Mutating a minibinder against a PepSY domain-containing protein

A tryptophan, the only one in the target, sits on a beta strand at the site considered here. The target is a PepSY domain-containing protein from Lentilactobacillus, and the site also takes in a neighboring helix rich in acidic residues. The binder was a 74-residue miniprotein. All structures here were modeled, so every effect on binding is a prediction and not a measurement.

Target sequence: MQVKSLLYSLSLTAISMALFVAKKTGDAKKQEELMESLEDRLINKVKPTINDNELTFIGSWFEQKANDGKHVFHFGLDYKDSNSQSLIHEYYADKSGTITDHNVIMN

Starting binder sequence: PIFKIRNYELEEVKKEFGVSTAEEAAQRMLEKVIREYGTERHLISVSLIEDSDGIPLVKAVIIHLTDEEVAALQ

In the starting model, the binder's first strand ran alongside the target's tryptophan-bearing strand. Backbone hydrogen bonds joined binder F3, I5, N7 and E9 to target Q64, F62, S60 and I58, respectively. Such pairing aligns two strands, while their side chains determine how well the surrounding surfaces fit. Each trial mutated the current lead, initially the starting design, and was compared with it.

Trial 1. I5Q and T39M were made together. Binder I5, on the first strand, had packed against target E36, E39 and F62, while binder T39 lay in a loop without lasting target contact. The pair was predicted to bind more weakly and was dropped. The binder shifted, and Q5 kept the backbone bond to target F62 and hydrogen-bonded to target E39, but lost the packing. Since binder M39 made no stable contact either, the loss of a nonpolar side chain at position 5 is the likelier cause, though it was not isolated.

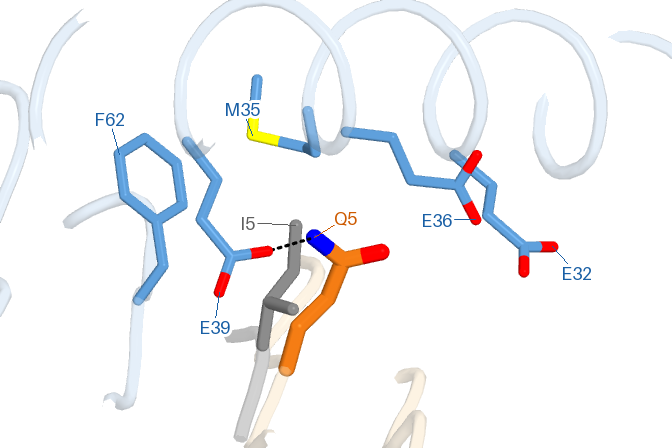
I5Q near target M35, E36, E39 and F62, with the old side chain in gray, the new one in orange and target residues in blue. In every panel, a dashed line is a polar contact in that particular model; the discussion ignores those that don't recur across predictions.

Trial 2. E9R reversed a charge at the far end of the first strand, where the glutamate had offered only a backbone hydrogen bond to target I58. This design was predicted to bind more tightly and became the current lead. In an adjusted pose, R9 kept that bond, packed against target I58 and hydrogen-bonded to the backbone of target F57. The gain may have come from covering a hydrophobic residue or from removing an acid near an acidic target, and need not reflect the positive charge itself.

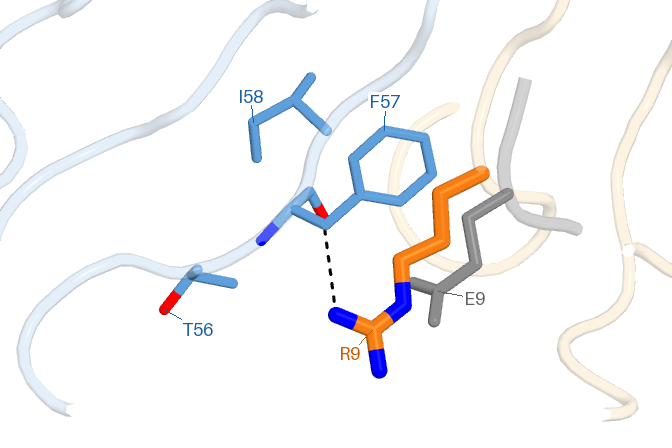
E9R beside target T56, F57 and I58.

Trial 3. R6Y replaced a first-strand arginine that had rested on the target's tryptophan, W61, and formed a salt bridge with target E63. Tighter binding was predicted, and the mutation was carried forward. Y6 packed on both residues and hydrogen-bonded to E63. An aromatic ring with a hydroxyl plausibly suits this mixed surface, covering the tryptophan while still giving the acid a partner. The binder also moved, bringing its Y8 against target I58 and G59 and its R9 against target F57, while a few polar contacts elsewhere lapsed.

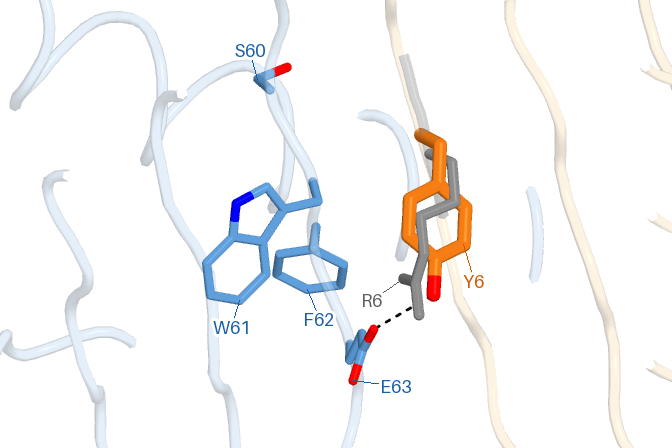
R6Y with target S60, W61, F62 and E63.

Trial 4. P1M was combined with K59R. Binder P1, at the chain's tip, had touched target Q31, and binder K59, on the third strand, had packed and formed a salt bridge with target E36. The combination was predicted to bind more tightly, so both mutations joined the current lead. Binder M1 now lay against target A28, and R59 formed salt bridges with target E36, E39 and D40. With a shift in pose, binder N7 and D51 regained their bonds to target S60 and K47. Arginine's broad charged group seems well matched to a cluster of acids, but neither mutation was tested alone.

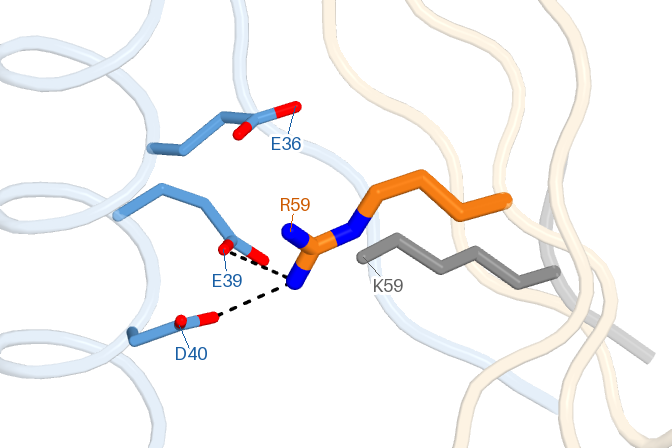
K59R facing target E36, E39 and D40.

Trial 5. I5V and E12M came next. In the current lead, binder I5 was nestled among target M35, E36, E39 and F62, and binder E12, on the first helix, leaned on target I58. The variant was predicted to bind much more weakly and was discarded. M12 still touched target I58, whereas V5 kept its backbone bond but packed only on target E39. Binder F3 and Y6 also lost hydrogen bonds to target Q64 and E63. Valine may be too short to fill the space between the target's helix and strand, although E12M could share the blame.

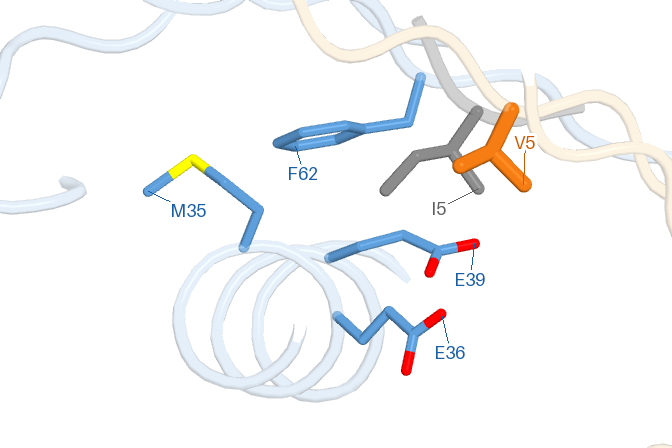
I5V among target M35, E36, E39 and F62.

Trial 6. K4R exchanged one basic residue for another on the first strand, where the lysine had packed against target E63. The prediction was for weaker binding, and lysine stayed. R4 kept the packing and added a salt bridge to E63, but binder Y6 lost its hydrogen bond to that same glutamate. The two side chains may have competed for one partner, a reminder that a new salt bridge can come at a neighbor's expense.

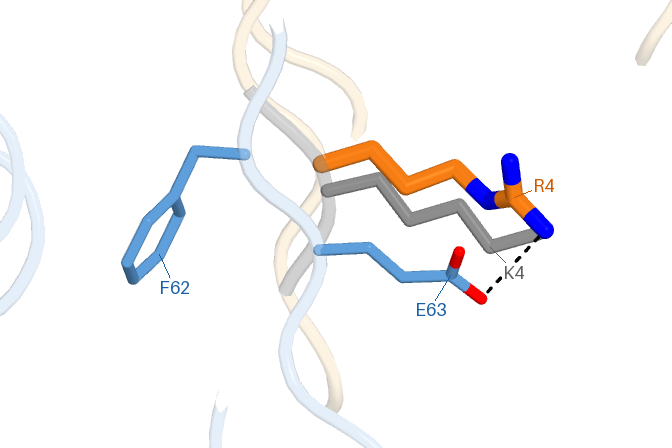
K4R next to target F62 and E63.

Trial 7. E50K reversed a charge on the binder's second strand, where the glutamate had only grazed target Q2, V3 and K4. Predicted binding was essentially unchanged, and the current lead stood. The pose moved and K50 found no lasting partner, suggesting that the original acid had gained little from lying near the target's lysine.

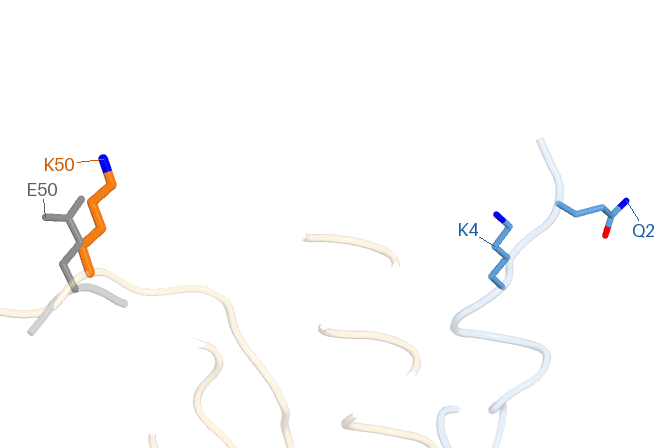
E50K near target Q2 and K4.

Trial 8. S45N enlarged a small polar residue on the second strand that had brushed target E32. The design was predicted to bind about as well as before and was not kept. Despite a shift in pose, N45 also only skimmed E32. Both side chains can form hydrogen bonds, but apparently neither was placed to make a useful one.

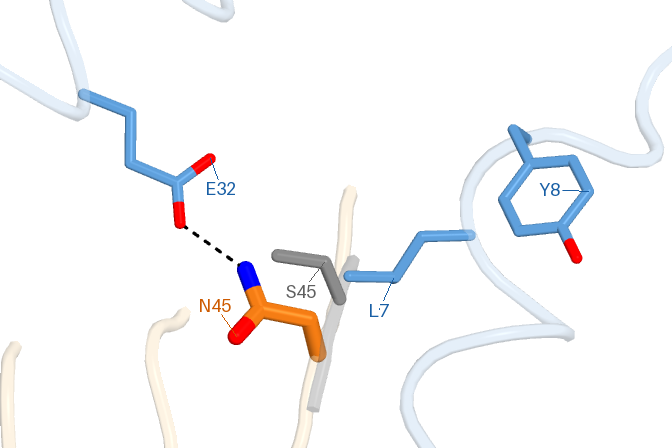
S45N with target L7, Y8 and E32.

Trial 9. E50S put a small, neutral residue in place of the glutamate that lightly touched target Q2, V3 and K4. It made no appreciable difference to predicted binding, so E50 remained. The binder shifted, and S50 had no persistent target contact. Charge at this position therefore seemed to matter little.

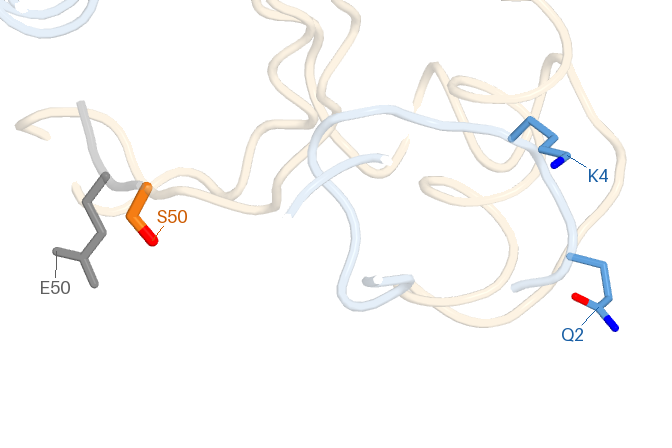
E50S near target Q2 and K4.

Trial 10. R9V removed the arginine that packed on target F57 and I58 and hydrogen-bonded to the backbone of F57. Binding was predicted to stay about level, and the current lead kept R9. In a shifted pose, V9 preserved the packing and the backbone pairing with target I58, and binder S52 picked up a hydrogen bond to target N44. Valine has neither a charge nor a side-chain donor, so the earlier benefit of E9R probably owed more to packing or to losing the acid.

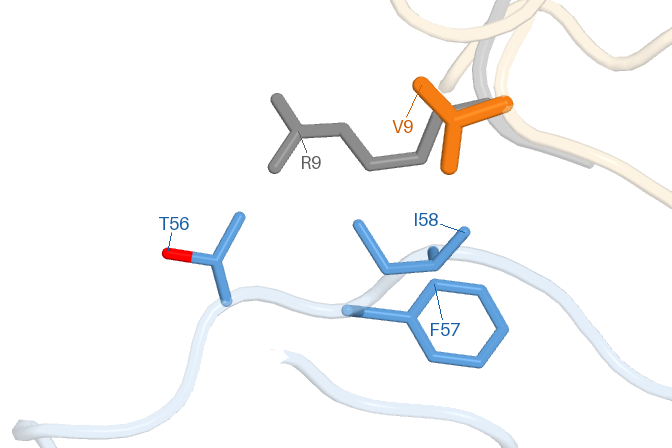
R9V beside target T56, F57 and I58.

Trial 11. E50F placed an aromatic ring where the glutamate had made glancing contact with the target's N-terminal residues. The models predicted similar binding, and the mutation was set aside. F50 did not settle on the target. A hydrophobic side chain generally needs a surface to bury against, and this position evidently offered none.

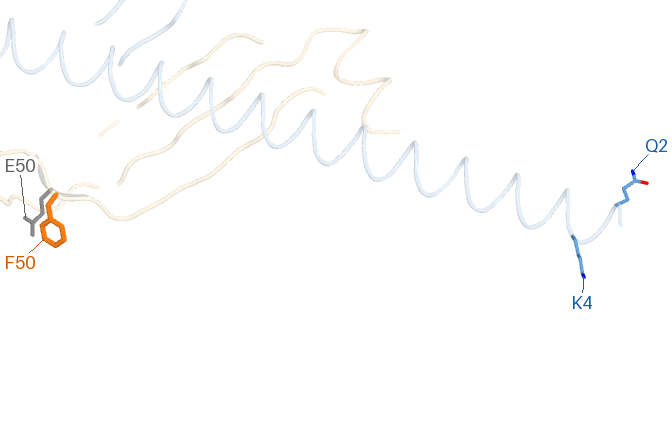
E50F near target Q2 and K4.

Trial 12. L30F enlarged a residue on the binder's second helix that had packed against target L10. Predicted binding held steady, leaving the current lead in place. F30 lay against target Y8 instead, and binder V61 lost touch with target E32. One hydrophobic contact appears to have been traded for another of similar worth.

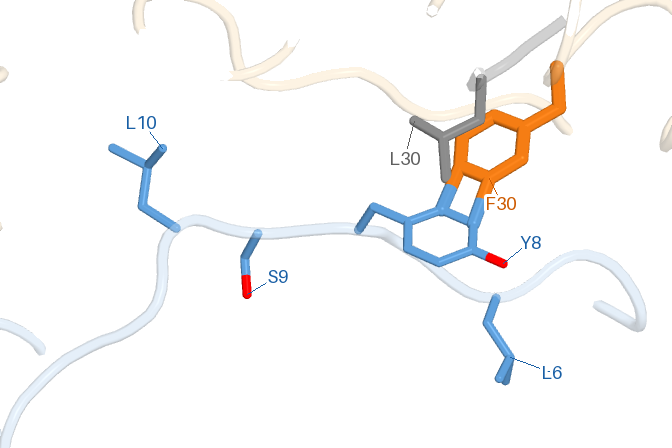
L30F with target L6, Y8, S9 and L10.

Trial 13. F3M altered the first-strand residue whose ring had lain across target Q31, E32 and M35 and whose backbone bonded to target Q64. This variant was predicted to bind more weakly and was not retained. As the pose shifted, M3 kept target E32, M35 and the backbone pairing, but lost Q31 and an additional hydrogen bond to Q64. A flat, rigid ring probably covers this face of the helix better than a slender, flexible chain.

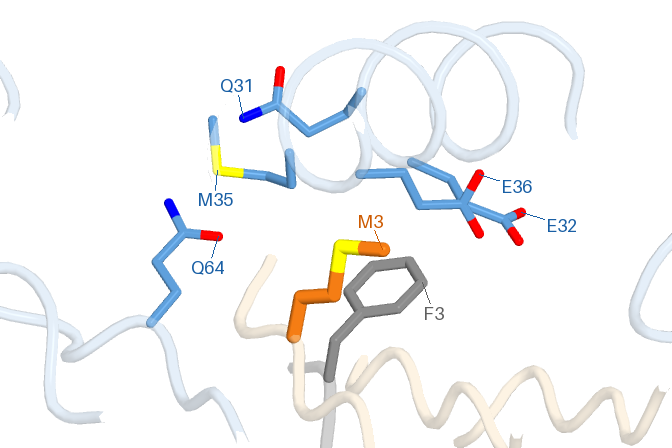
F3M with target Q31, E32, M35, E36 and Q64.

Trial 14. N7I was paired with E12D. Binder N7 had hydrogen-bonded to target E39 and S60, besides pairing with the backbone of S60, and binder E12 had packed on target I58. Far weaker binding was predicted, and both mutations were dropped. The complex could not be modeled with confidence, so no new contacts could be read. Isoleucine cannot make asparagine's side-chain hydrogen bonds, and aspartate has less reach than glutamate, but either or both could have been responsible.

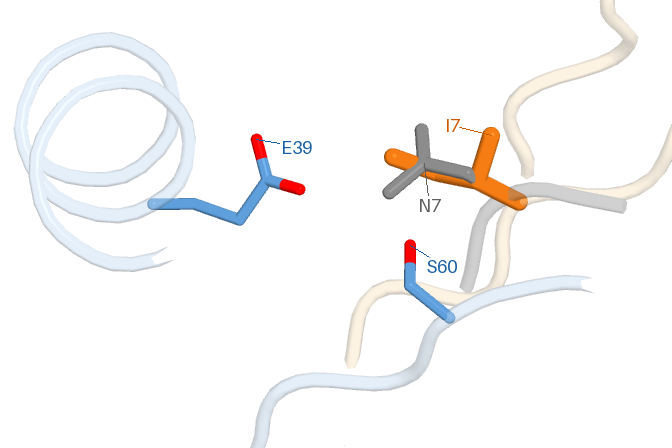
N7I at target E39 and S60.

Trial 15. I5L moved the branch point of the side chain that packed among target M35, E36, E39 and F62. The design was predicted to bind comparably, and isoleucine stayed. L5 reached all the same residues. The pose shifted, with binder Y8 gaining a hydrogen bond to target D78 while other contacts fell away, including that of binder N7 with target S60. Size and nonpolar character seem to count for more here than exact shape.

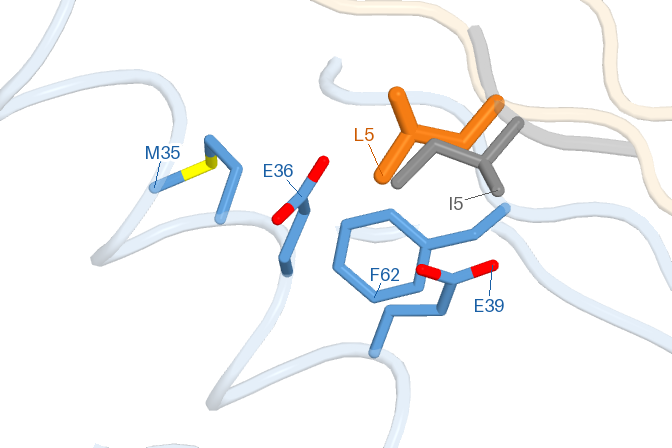
I5L among target M35, E36, E39 and F62.

Trial 16. L30F was tried again, now with L48Y. Binder L30 had touched target L10, while binder L48, on the second strand, had packed on target Y8 and paired with the backbone of target L6. Predicted binding scarcely changed, and neither mutation was adopted. The binder moved, and neither aromatic residue held a stable target contact. That these losses were tolerated suggests that the target's N-terminal segment contributed little.

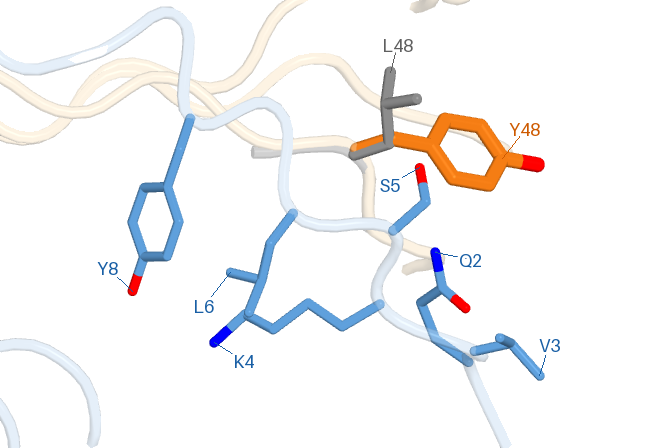
L48Y alongside target residues Q2 to L6 and Y8.

Trial 17. I5K put a positive charge in place of the isoleucine lodged against target M35, E36, E39 and F62. The mutant was predicted to bind much more weakly and was rejected. K5 kept the backbone bond and formed a salt bridge with target E39, but the packing vanished. In the altered pose, binder M1 left target A28 and binder F3 left target E32, which new contacts from binder K4 and Y8 apparently did not offset. Despite the nearby acids, this spot seems to call for nonpolar bulk, consistent with the glutamine, valine and leucine variants.

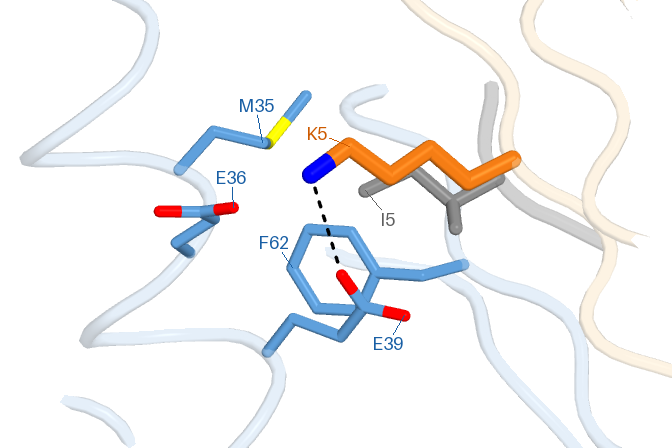
I5K among target M35, E36, E39 and F62.

Trial 18. R9Y was made with Q27R. Binder R9 had packed on target F57 and I58 and hydrogen-bonded to their backbone, while binder Q27, on the second helix, had just reached target L10. The pair was predicted to bind more weakly, so the current lead was unchanged. Y9 kept the packing and strand pairing but not the bond to target F57, and R27 had no lasting contact. Valine had lost that bond without penalty, so it is an unlikely explanation. The pose shifted, parting binder N7 from the S60 hydrogen bond and binder D51 from target K47, but I5L had tolerated those losses too. The contacts leave this result unexplained.

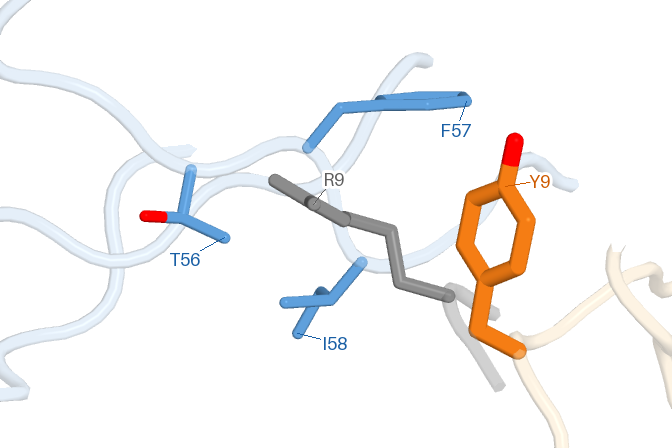
R9Y beside target T56, F57 and I58.

The best design overall was the one from trial 4, carrying P1M, R6Y, E9R and K59R. It was predicted to bind much more tightly than the starting design, and its interface was modeled with confidence.

Final binder sequence: MIFKIYNYRLEEVKKEFGVSTAEEAAQRMLEKVIREYGTERHLISVSLIEDSDGIPLVRAVIIHLTDEEVAALQ

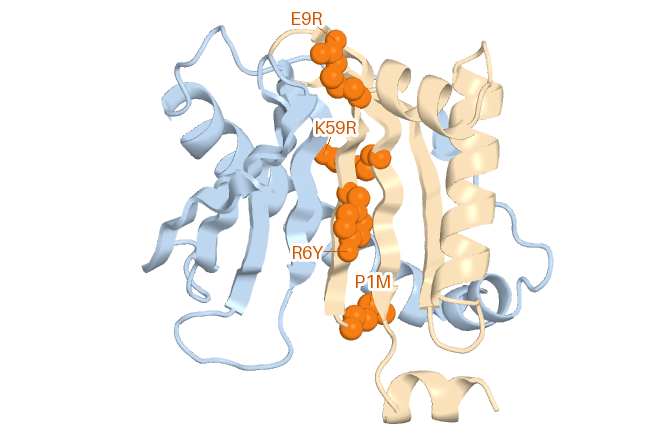
The final complex, with the target in pale blue, the binder in pale orange and the side chains that differ from the start as orange spheres.

For this target, the predictions favor a binder strand paired with target I58 to Q64, with side chains matched to each patch along it. They favor an aromatic ring at binder position 3 against the target's helix, isoleucine or leucine at position 5 between target M35 and F62, and tyrosine at position 6 over target W61 and E63. Position 9 did equally well with arginine or valine against target F57 and I58. Arginine at position 59, facing target E36, E39 and D40, and methionine at position 1 were favored as a pair. Binder N7 and E12 look worth preserving, although they were changed only in combinations.

The predictions argue against lysine at position 5, and probably against glutamine or valine there, as well as methionine at position 3 and an arginine at position 4 that may compete for target E63. The mutations tried at positions 30, 45, 48 and 50 offered no predicted gain. Even on this acidic surface, the models did not reward a new salt bridge when it displaced good packing or a neighbor's hydrogen bond.